Recognition of a putative Se/S carrier protein by a nanobody

A tryptophan, set in a loop between a helix and a strand and flanked by two acidic residues, is the landmark of this binding site. The target is a putative Se/S carrier protein-like domain-containing protein from the Terrabacteria group, and the binder is a nanobody.

Target sequence: MRKKREQLIITFSTTTEAMRMEKFCQGQDLPGRIIPLPSEISAGCGLAWKTDPDQKPVFLEKLRQAGIEWDSMIVLKI

Starting nanobody: QVQLQESGGGLVQAGGSLRLSCTTSGFTVSTHTLSWFRQAPGEEREFVGAIIGGDGSTDYADSVKGRFTISRDNAKNTFYLQMNSLKTEDTAVYYCAKPKRPNSAPGGPKIKYWGQGTQVTVSS

Numbering is sequential along each chain and follows no antibody scheme. At the start, the binder's CDR2 loop faces the target helix bearing Lys56, Leu60 and Arg64, while CDR3 lies against target Glu69, Trp70 and Asp71. All structures and effects come from computation, not experiment. Every mutation is in the binder, and each mutant is built on and compared with the reference, the best design so far.

Mutant 1. The Ala105→Asn change is predicted to help binding greatly. Alanine in this CDR3 position only rests against target Trp70. Asparagine hydrogen-bonds to the backbone of target Leu63 and Ile68, lies against Arg64 and Glu69, and forms a backbone hydrogen bond with Glu69, to which binder Ser104 now also bonds. The amide probably satisfies polar groups that a methyl cannot. This mutant becomes the reference.

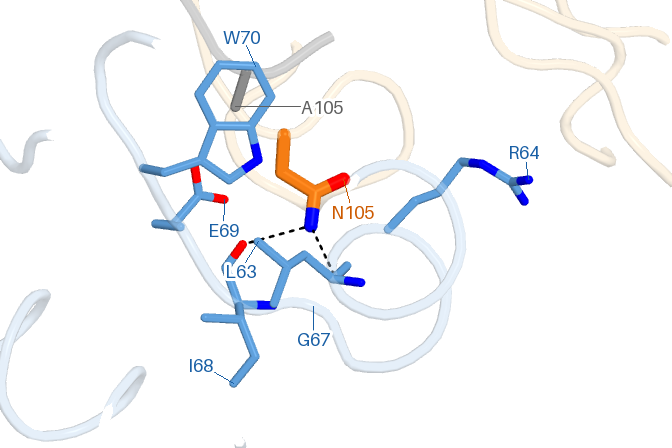
Ala105→Asn near target Leu63, Arg64, Ile68, Glu69 and Trp70, with the old side chain gray, the new one orange and target residues blue. Each close-up shows one of several predicted models, with close polar atoms joined by dashes; the text follows the consensus of the predictions, so the two can differ.

Mutant 2. With Ser57→Glu + Ser104→Ile, the modelled association seems to deteriorate sharply. In the reference, the two serines hydrogen-bond to target Lys56 and Glu69, respectively. The mutant cannot be placed reliably, so its contacts are unknown. Isoleucine has no hydroxyl to offer, but neither mutation can be blamed alone.

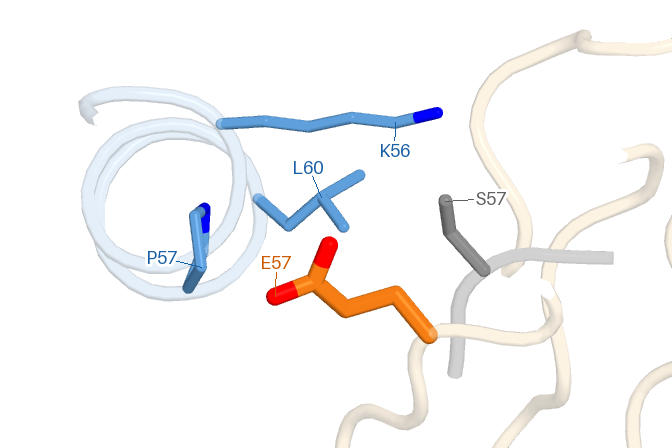
Ser57→Glu beside target Lys56, Pro57 and Leu60.

Mutant 3. The Ile52→Leu + Arg101→Leu mutant is expected to bind more weakly than the reference. Residue 52 keeps its contact with target Leu60 but leaves Trp70. Residue 101 trades salt bridges to target Glu17 and Glu69, and a hydrogen bond to Ser13, for packing against Asp71. Nearby CDR3 residues gain some packing but release target Glu69. The lost polar contacts may account for the decline.

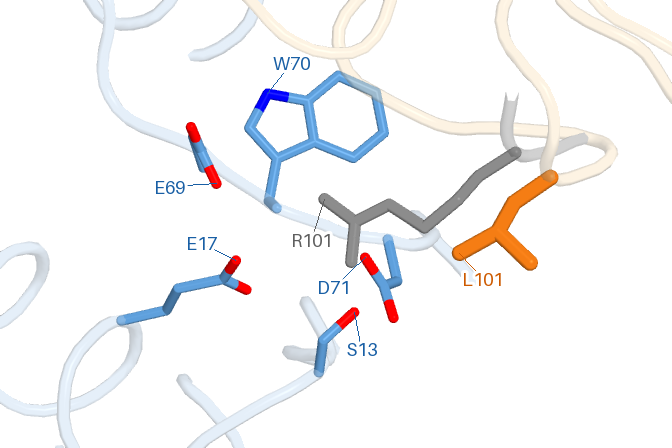
Arg101→Leu with target Ser13, Glu17, Glu69 and Asp71.

Mutant 4. Carrying Ser57→Ile, the binder is predicted to bind better than the reference. The hydrogen bond from serine to target Lys56 goes, but isoleucine nestles against both Lys56 and Pro57, whose methylene groups plausibly suit a nonpolar partner. A few contacts lapse elsewhere, while backbone hydrogen bonds appear from binder Ile52 to target Lys56 and from binder Asn103 to target Met73. The mutation is kept.

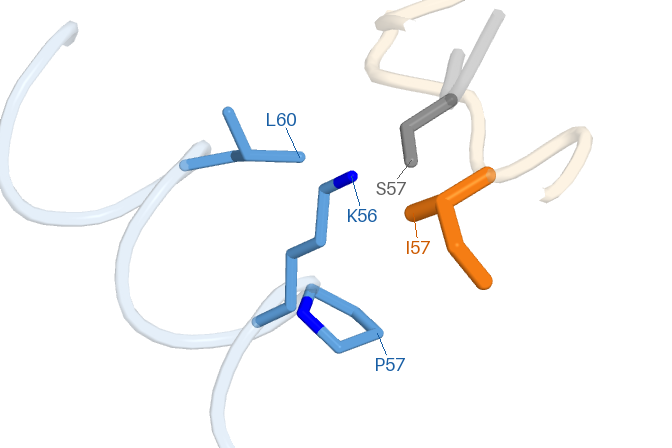
Ser57→Ile beside target Lys56, Pro57 and Leu60.

Mutant 5. Where Asp59→Trp is made, computed affinity falls steeply. The CDR2 aspartate touches target Leu60 and forms a salt bridge with Arg64. No dependable arrangement emerges for the mutant, so the missing charge and the added bulk both remain possible causes.

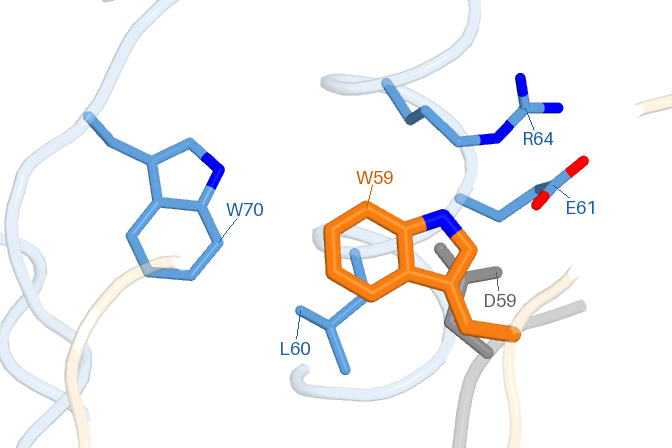
Asp59→Trp with target Leu60, Glu61, Arg64 and Trp70.

Mutant 6. For the Asp59→Lys mutant, the modelled interface binds far worse. Here too the binder's placement is uncertain. Lysine cannot reproduce the salt bridge to target Arg64 and may repel that residue, which suggests that the position needs a negative charge.

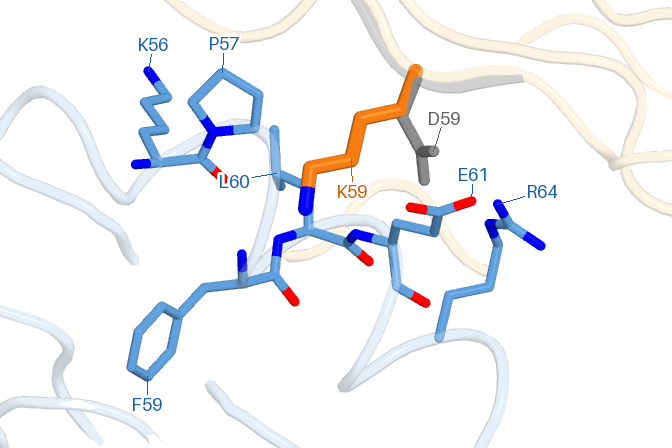
Asp59→Lys, laid onto the earlier design's pose, near target Leu60, Glu61 and Arg64.

Mutant 7. The Asp55→Gly + Ile57→Val change is predicted to hurt binding badly. Glycine gives up the salt bridge to target Lys56, and valine touches target Pro57 and Leu60 instead of Lys56 and Pro57. Binder Ile52 also lets go of the lysine. Three CDR2 residues thus lose the same partner, a likely cause, although each mutation's share is unknown.

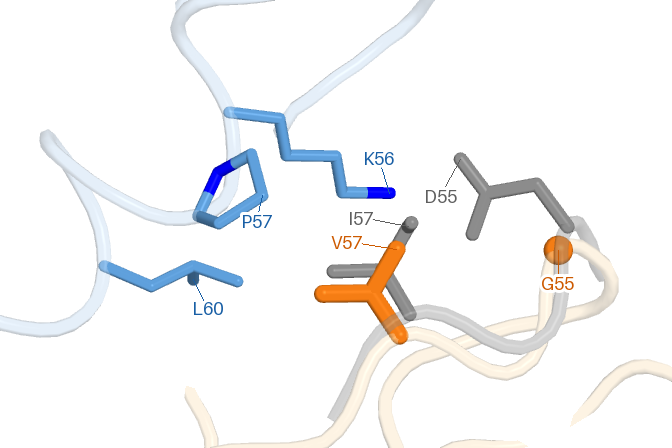
Asp55→Gly + Ile57→Val with target Lys56, Pro57 and Leu60.

Mutant 8. With Arg101→Gln, the computed association seems to weaken. In the current reference, the arginine forms a salt bridge with target Asp71 and a hydrogen bond to the backbone of Ser42. Glutamine merely grazes Asp71, and binder Ile52 loses its hold on target Lys56. A shorter, neutral side chain apparently cannot stand in for arginine, even when it is polar.

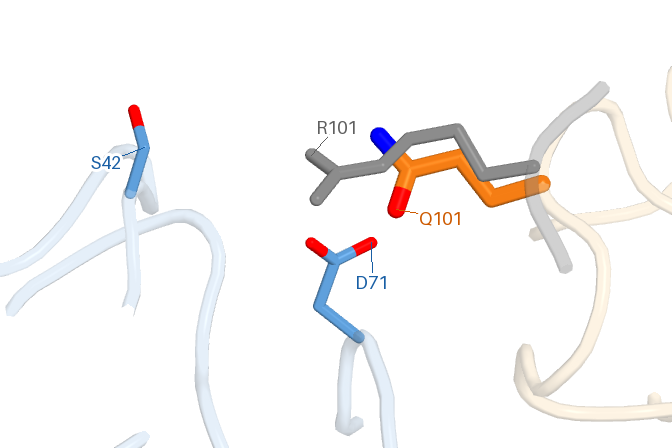
Arg101→Gln with target Ser42 and Asp71.

Mutant 9. The Asp59→Glu mutant is expected to show weaker binding than the reference. Glutamate retains the contact with target Leu60 and the salt bridge to Arg64, and even adds packing there, so the local contacts do not explain the result. Binder Ile52 does part from target Lys56, hinting that the extra methylene displaces CDR2.

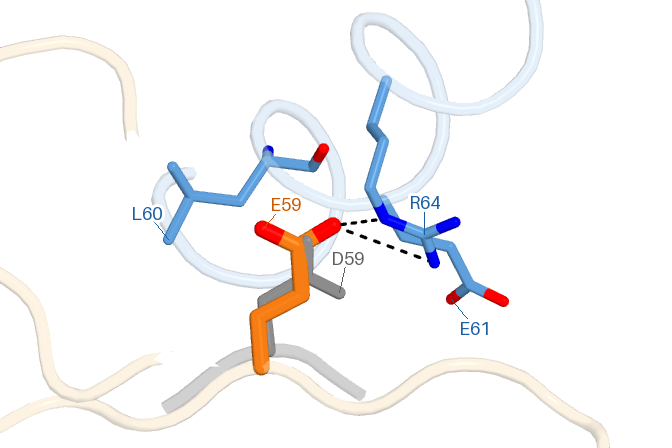
Asp59→Glu beside target Leu60, Glu61 and Arg64.

Mutant 10. Carrying Arg101→His + Asn103→Leu, the binder is predicted to bind far worse than the reference. The original residues engage target Ser42 and Asp71 from position 101 and the backbone of target Met73 from position 103. The mutant has no trustworthy bound structure. Histidine, short and mostly uncharged, may pair poorly with the aspartate, but the two effects cannot be separated.

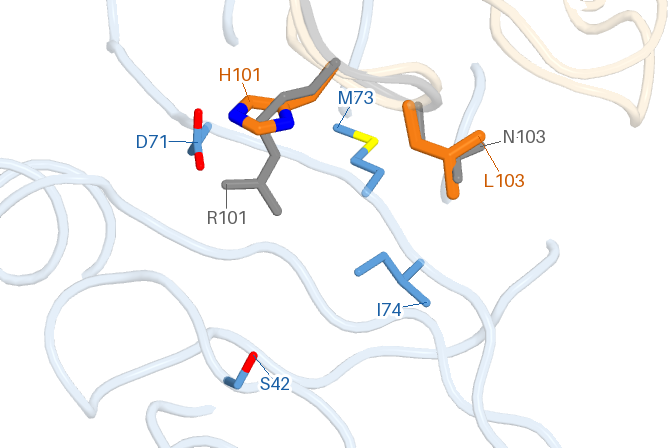
Arg101→His + Asn103→Leu with target Ser42, Asp71, Met73 and Ile74.

Mutant 11. Where Ile52→Trp + Lys110→Trp is introduced, predicted affinity drops sharply. Residue 52 exchanges target Lys56 for Trp70 while staying on Leu60. Residue 110 gives up a hydrogen bond to target Ser13 to lie on Gly67 and Glu69. Backbone hydrogen bonds with target Arg64 and Met73 vanish, and binder Asp59 nears the like-charged target Glu61. Together, the two large rings seem to push the interface out of register.

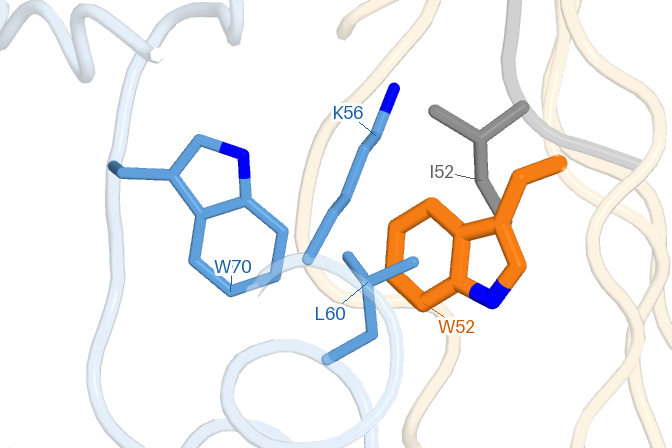
Ile52→Trp with target Lys56, Leu60 and Trp70.

Mutant 12. For the Ser104→Gly + Gly107→Thr mutant, the modelled interface binds far better. Glycine forfeits the serine's hydrogen bond to the backbone of target Asp71 and only brushes that stretch. Threonine reaches target Arg64 from a position that had no lasting contact, and binder Arg101 settles against target Asp71 and Ser72. A closer loop fit, the new threonine contact or both may be responsible. Both mutations pass into the reference.

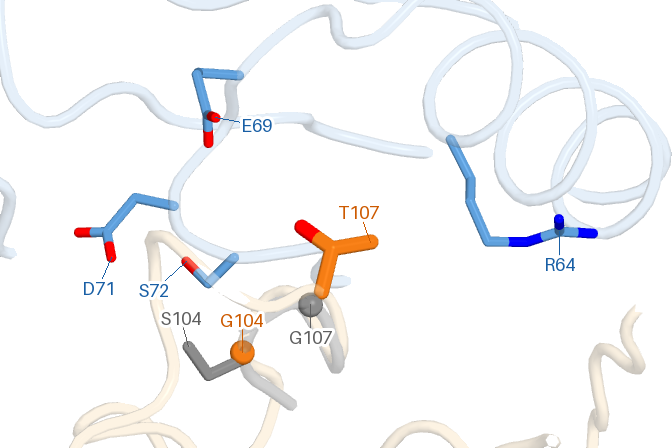
Ser104→Gly + Gly107→Thr with target Arg64, Glu69, Asp71 and Ser72.

Mutant 13. The Lys110→Asp change is computed to hurt binding. Lysine donates a hydrogen bond to target Ser13 and forms a salt bridge with Glu17. Aspartate does neither and sits close to target Asp71, so repulsion probably replaces attraction on this acidic patch.

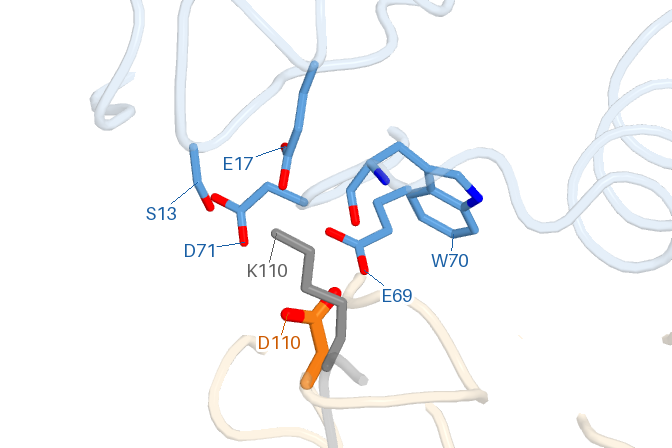
Lys110→Asp near target Ser13, Glu17 and Asp71.

Mutant 14. With Asn103→Phe, the predicted association seems to deteriorate. The main-chain hydrogen bond to target Met73 survives, but the ring gains no contact. Binder Ile52 loses its hydrogen bond to target Lys56, and binder Arg101 leaves target Ser72, so the cost may be indirect.

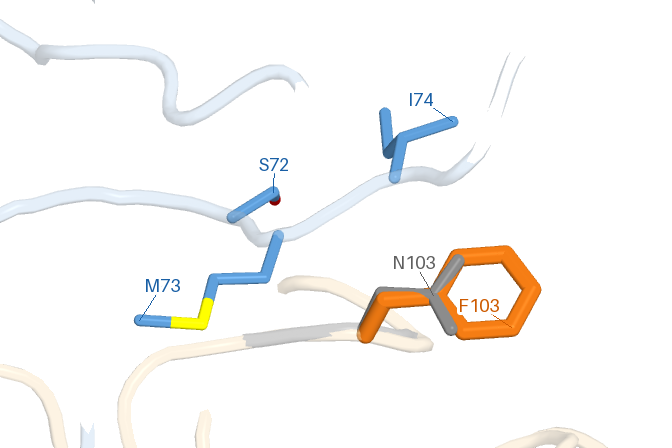
Asn103→Phe beside target Ser72, Met73 and Ile74.

Mutant 15. The Gly104→Leu + Lys110→Tyr mutant is expected to bind much more weakly than the reference. Both new side chains lean on target Asp71, and tyrosine bonds to the backbone of Trp70 in place of the lysine's links to Ser13 and Glu17. Binder Arg101 and Thr107 lose their packing. The new contacts, including one from binder Asp62 to target Gln65, apparently fail to compensate.

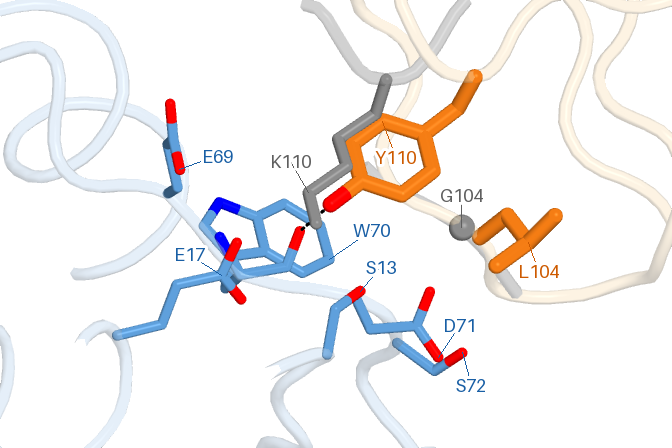
Gly104→Leu + Lys110→Tyr with target Ser13, Glu17, Trp70 and Asp71.

Mutant 16. Carrying Asp55→Thr, the binder is modelled as binding worse than the reference. The salt bridge to target Lys56 dwindles to a faint touch, and binder Ile52 again detaches from that lysine. This single mutation supports what mutant 7 suggests, that the carboxylate helps hold CDR2 on the helix.

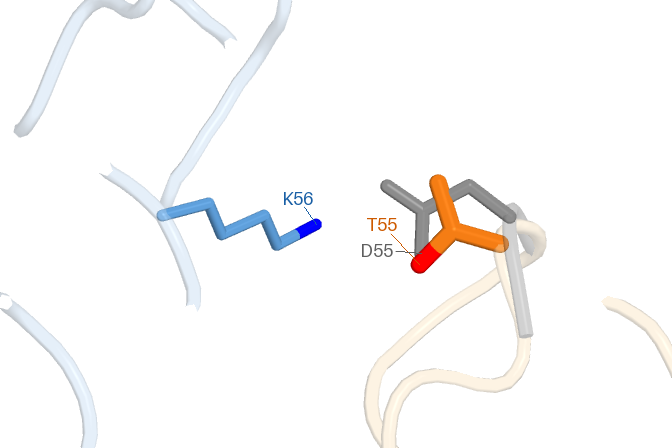
Asp55→Thr beside target Lys56.

Mutant 17. Where Gly104→Ile is made, computed affinity plunges. Isoleucine presses on target Asp71, while binder Arg101 loses its packing on target Asp71 and Ser72, and binder Pro109 leaves target Glu69. New polar links to target Gln65 and Asp71 do not offset this. As may also happen in mutants 2 and 15, bulk at position 104 seems to wedge neighbouring CDR3 residues off the surface.

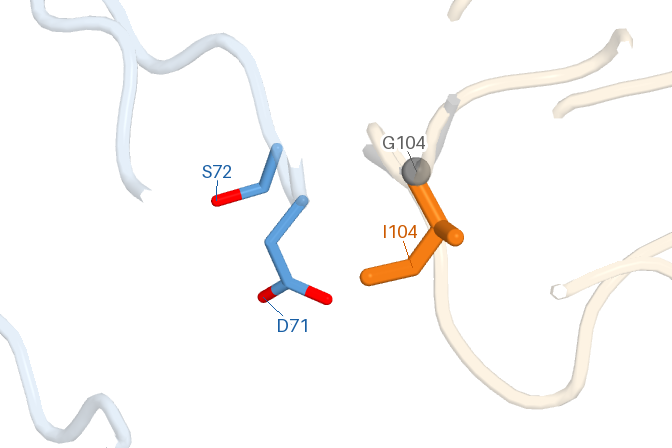
Gly104→Ile beside target Asp71 and Ser72.

Mutant 18. For the Asn103→Tyr mutant, the interface is predicted to bind far worse. Tyrosine keeps the main-chain bond to target Met73 and adds contact with Ile74, while binder Arg101 leaves target Ser72, as it does with phenylalanine. These modest shifts do not explain so large a loss.

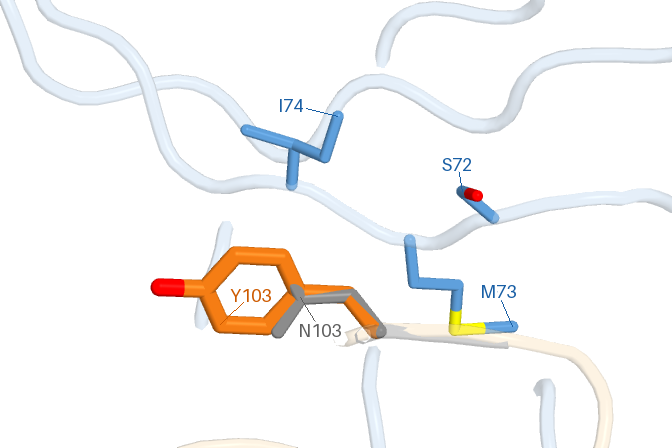
Asn103→Tyr beside target Ser72, Met73 and Ile74.

Mutant 19. The Asn105→Asp change is predicted to hurt binding severely. In the present reference, the asparagine lies on target Trp70, hydrogen-bonds to its backbone and pairs main chain to main chain with Asp71. Aspartate scarcely reaches target Glu69, and binder Lys110 loses its bond to target Ser13. Although similar in shape, the carboxylate cannot donate a hydrogen bond and is probably repelled by the nearby acids.

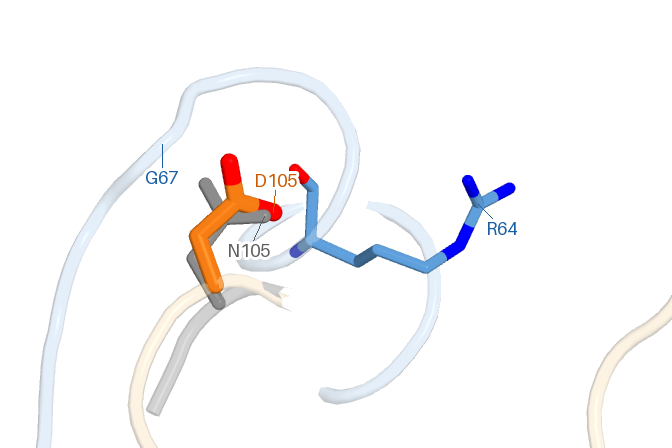
Asn105→Asp, with the old binder laid onto the new pose, near target Arg64 and Gly67.

The best design overall is mutant 12, which carries Ser57→Ile + Ser104→Gly + Ala105→Asn + Gly107→Thr. Its interface is modelled with confidence, and it is predicted to bind far better than the starting nanobody.

Final sequence: QVQLQESGGGLVQAGGSLRLSCTTSGFTVSTHTLSWFRQAPGEEREFVGAIIGGDGITDYADSVKGRFTISRDNAKNTFYLQMNSLKTEDTAVYYCAKPKRPNGNPTGPKIKYWGQGTQVTVSS

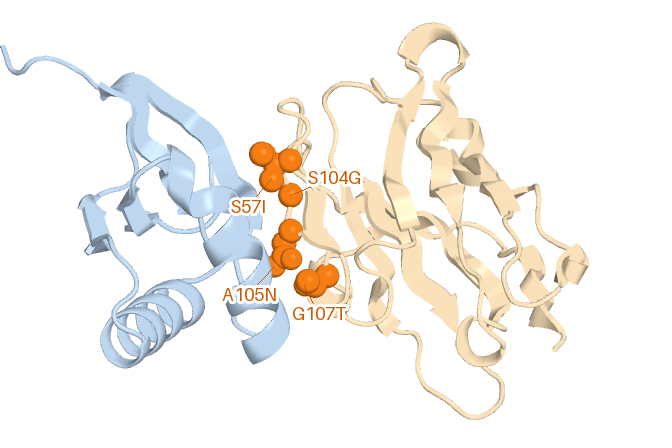
The final complex, with the target pale blue, the binder pale orange and the side chains that differ from the start as orange spheres.

On the target helix, the predictions favor a CDR2 that combines acidic and aliphatic side chains. Binder Asp55 and Asp59 pair with target Lys56 and Arg64, and even glutamate is a poorer fit at position 59. Binder Ile52 and Ile57 cover the nonpolar parts of target Lys56, Pro57 and Leu60, although position 52 is never varied alone. The framework residues Phe47 and Tyr60 also meet target Arg64 but remain untested.

Around target Trp70, the predictions favor a close-fitting CDR3 with hydrogen-bond donors and positive charge. That means a neutral asparagine at binder position 105 for the target backbone, arginine at 101 for target Asp71, and lysine at 110 for target Ser13 and Glu17. Binder Gly104 and Thr107 are favored as a pair, and asparagine is preferred at 103, where the main chain bonds to target Met73. The changes to avoid are bulk at binder position 104, aromatic rings at 103, acids at 105 or 110, and any that gives up one of the four salt bridges.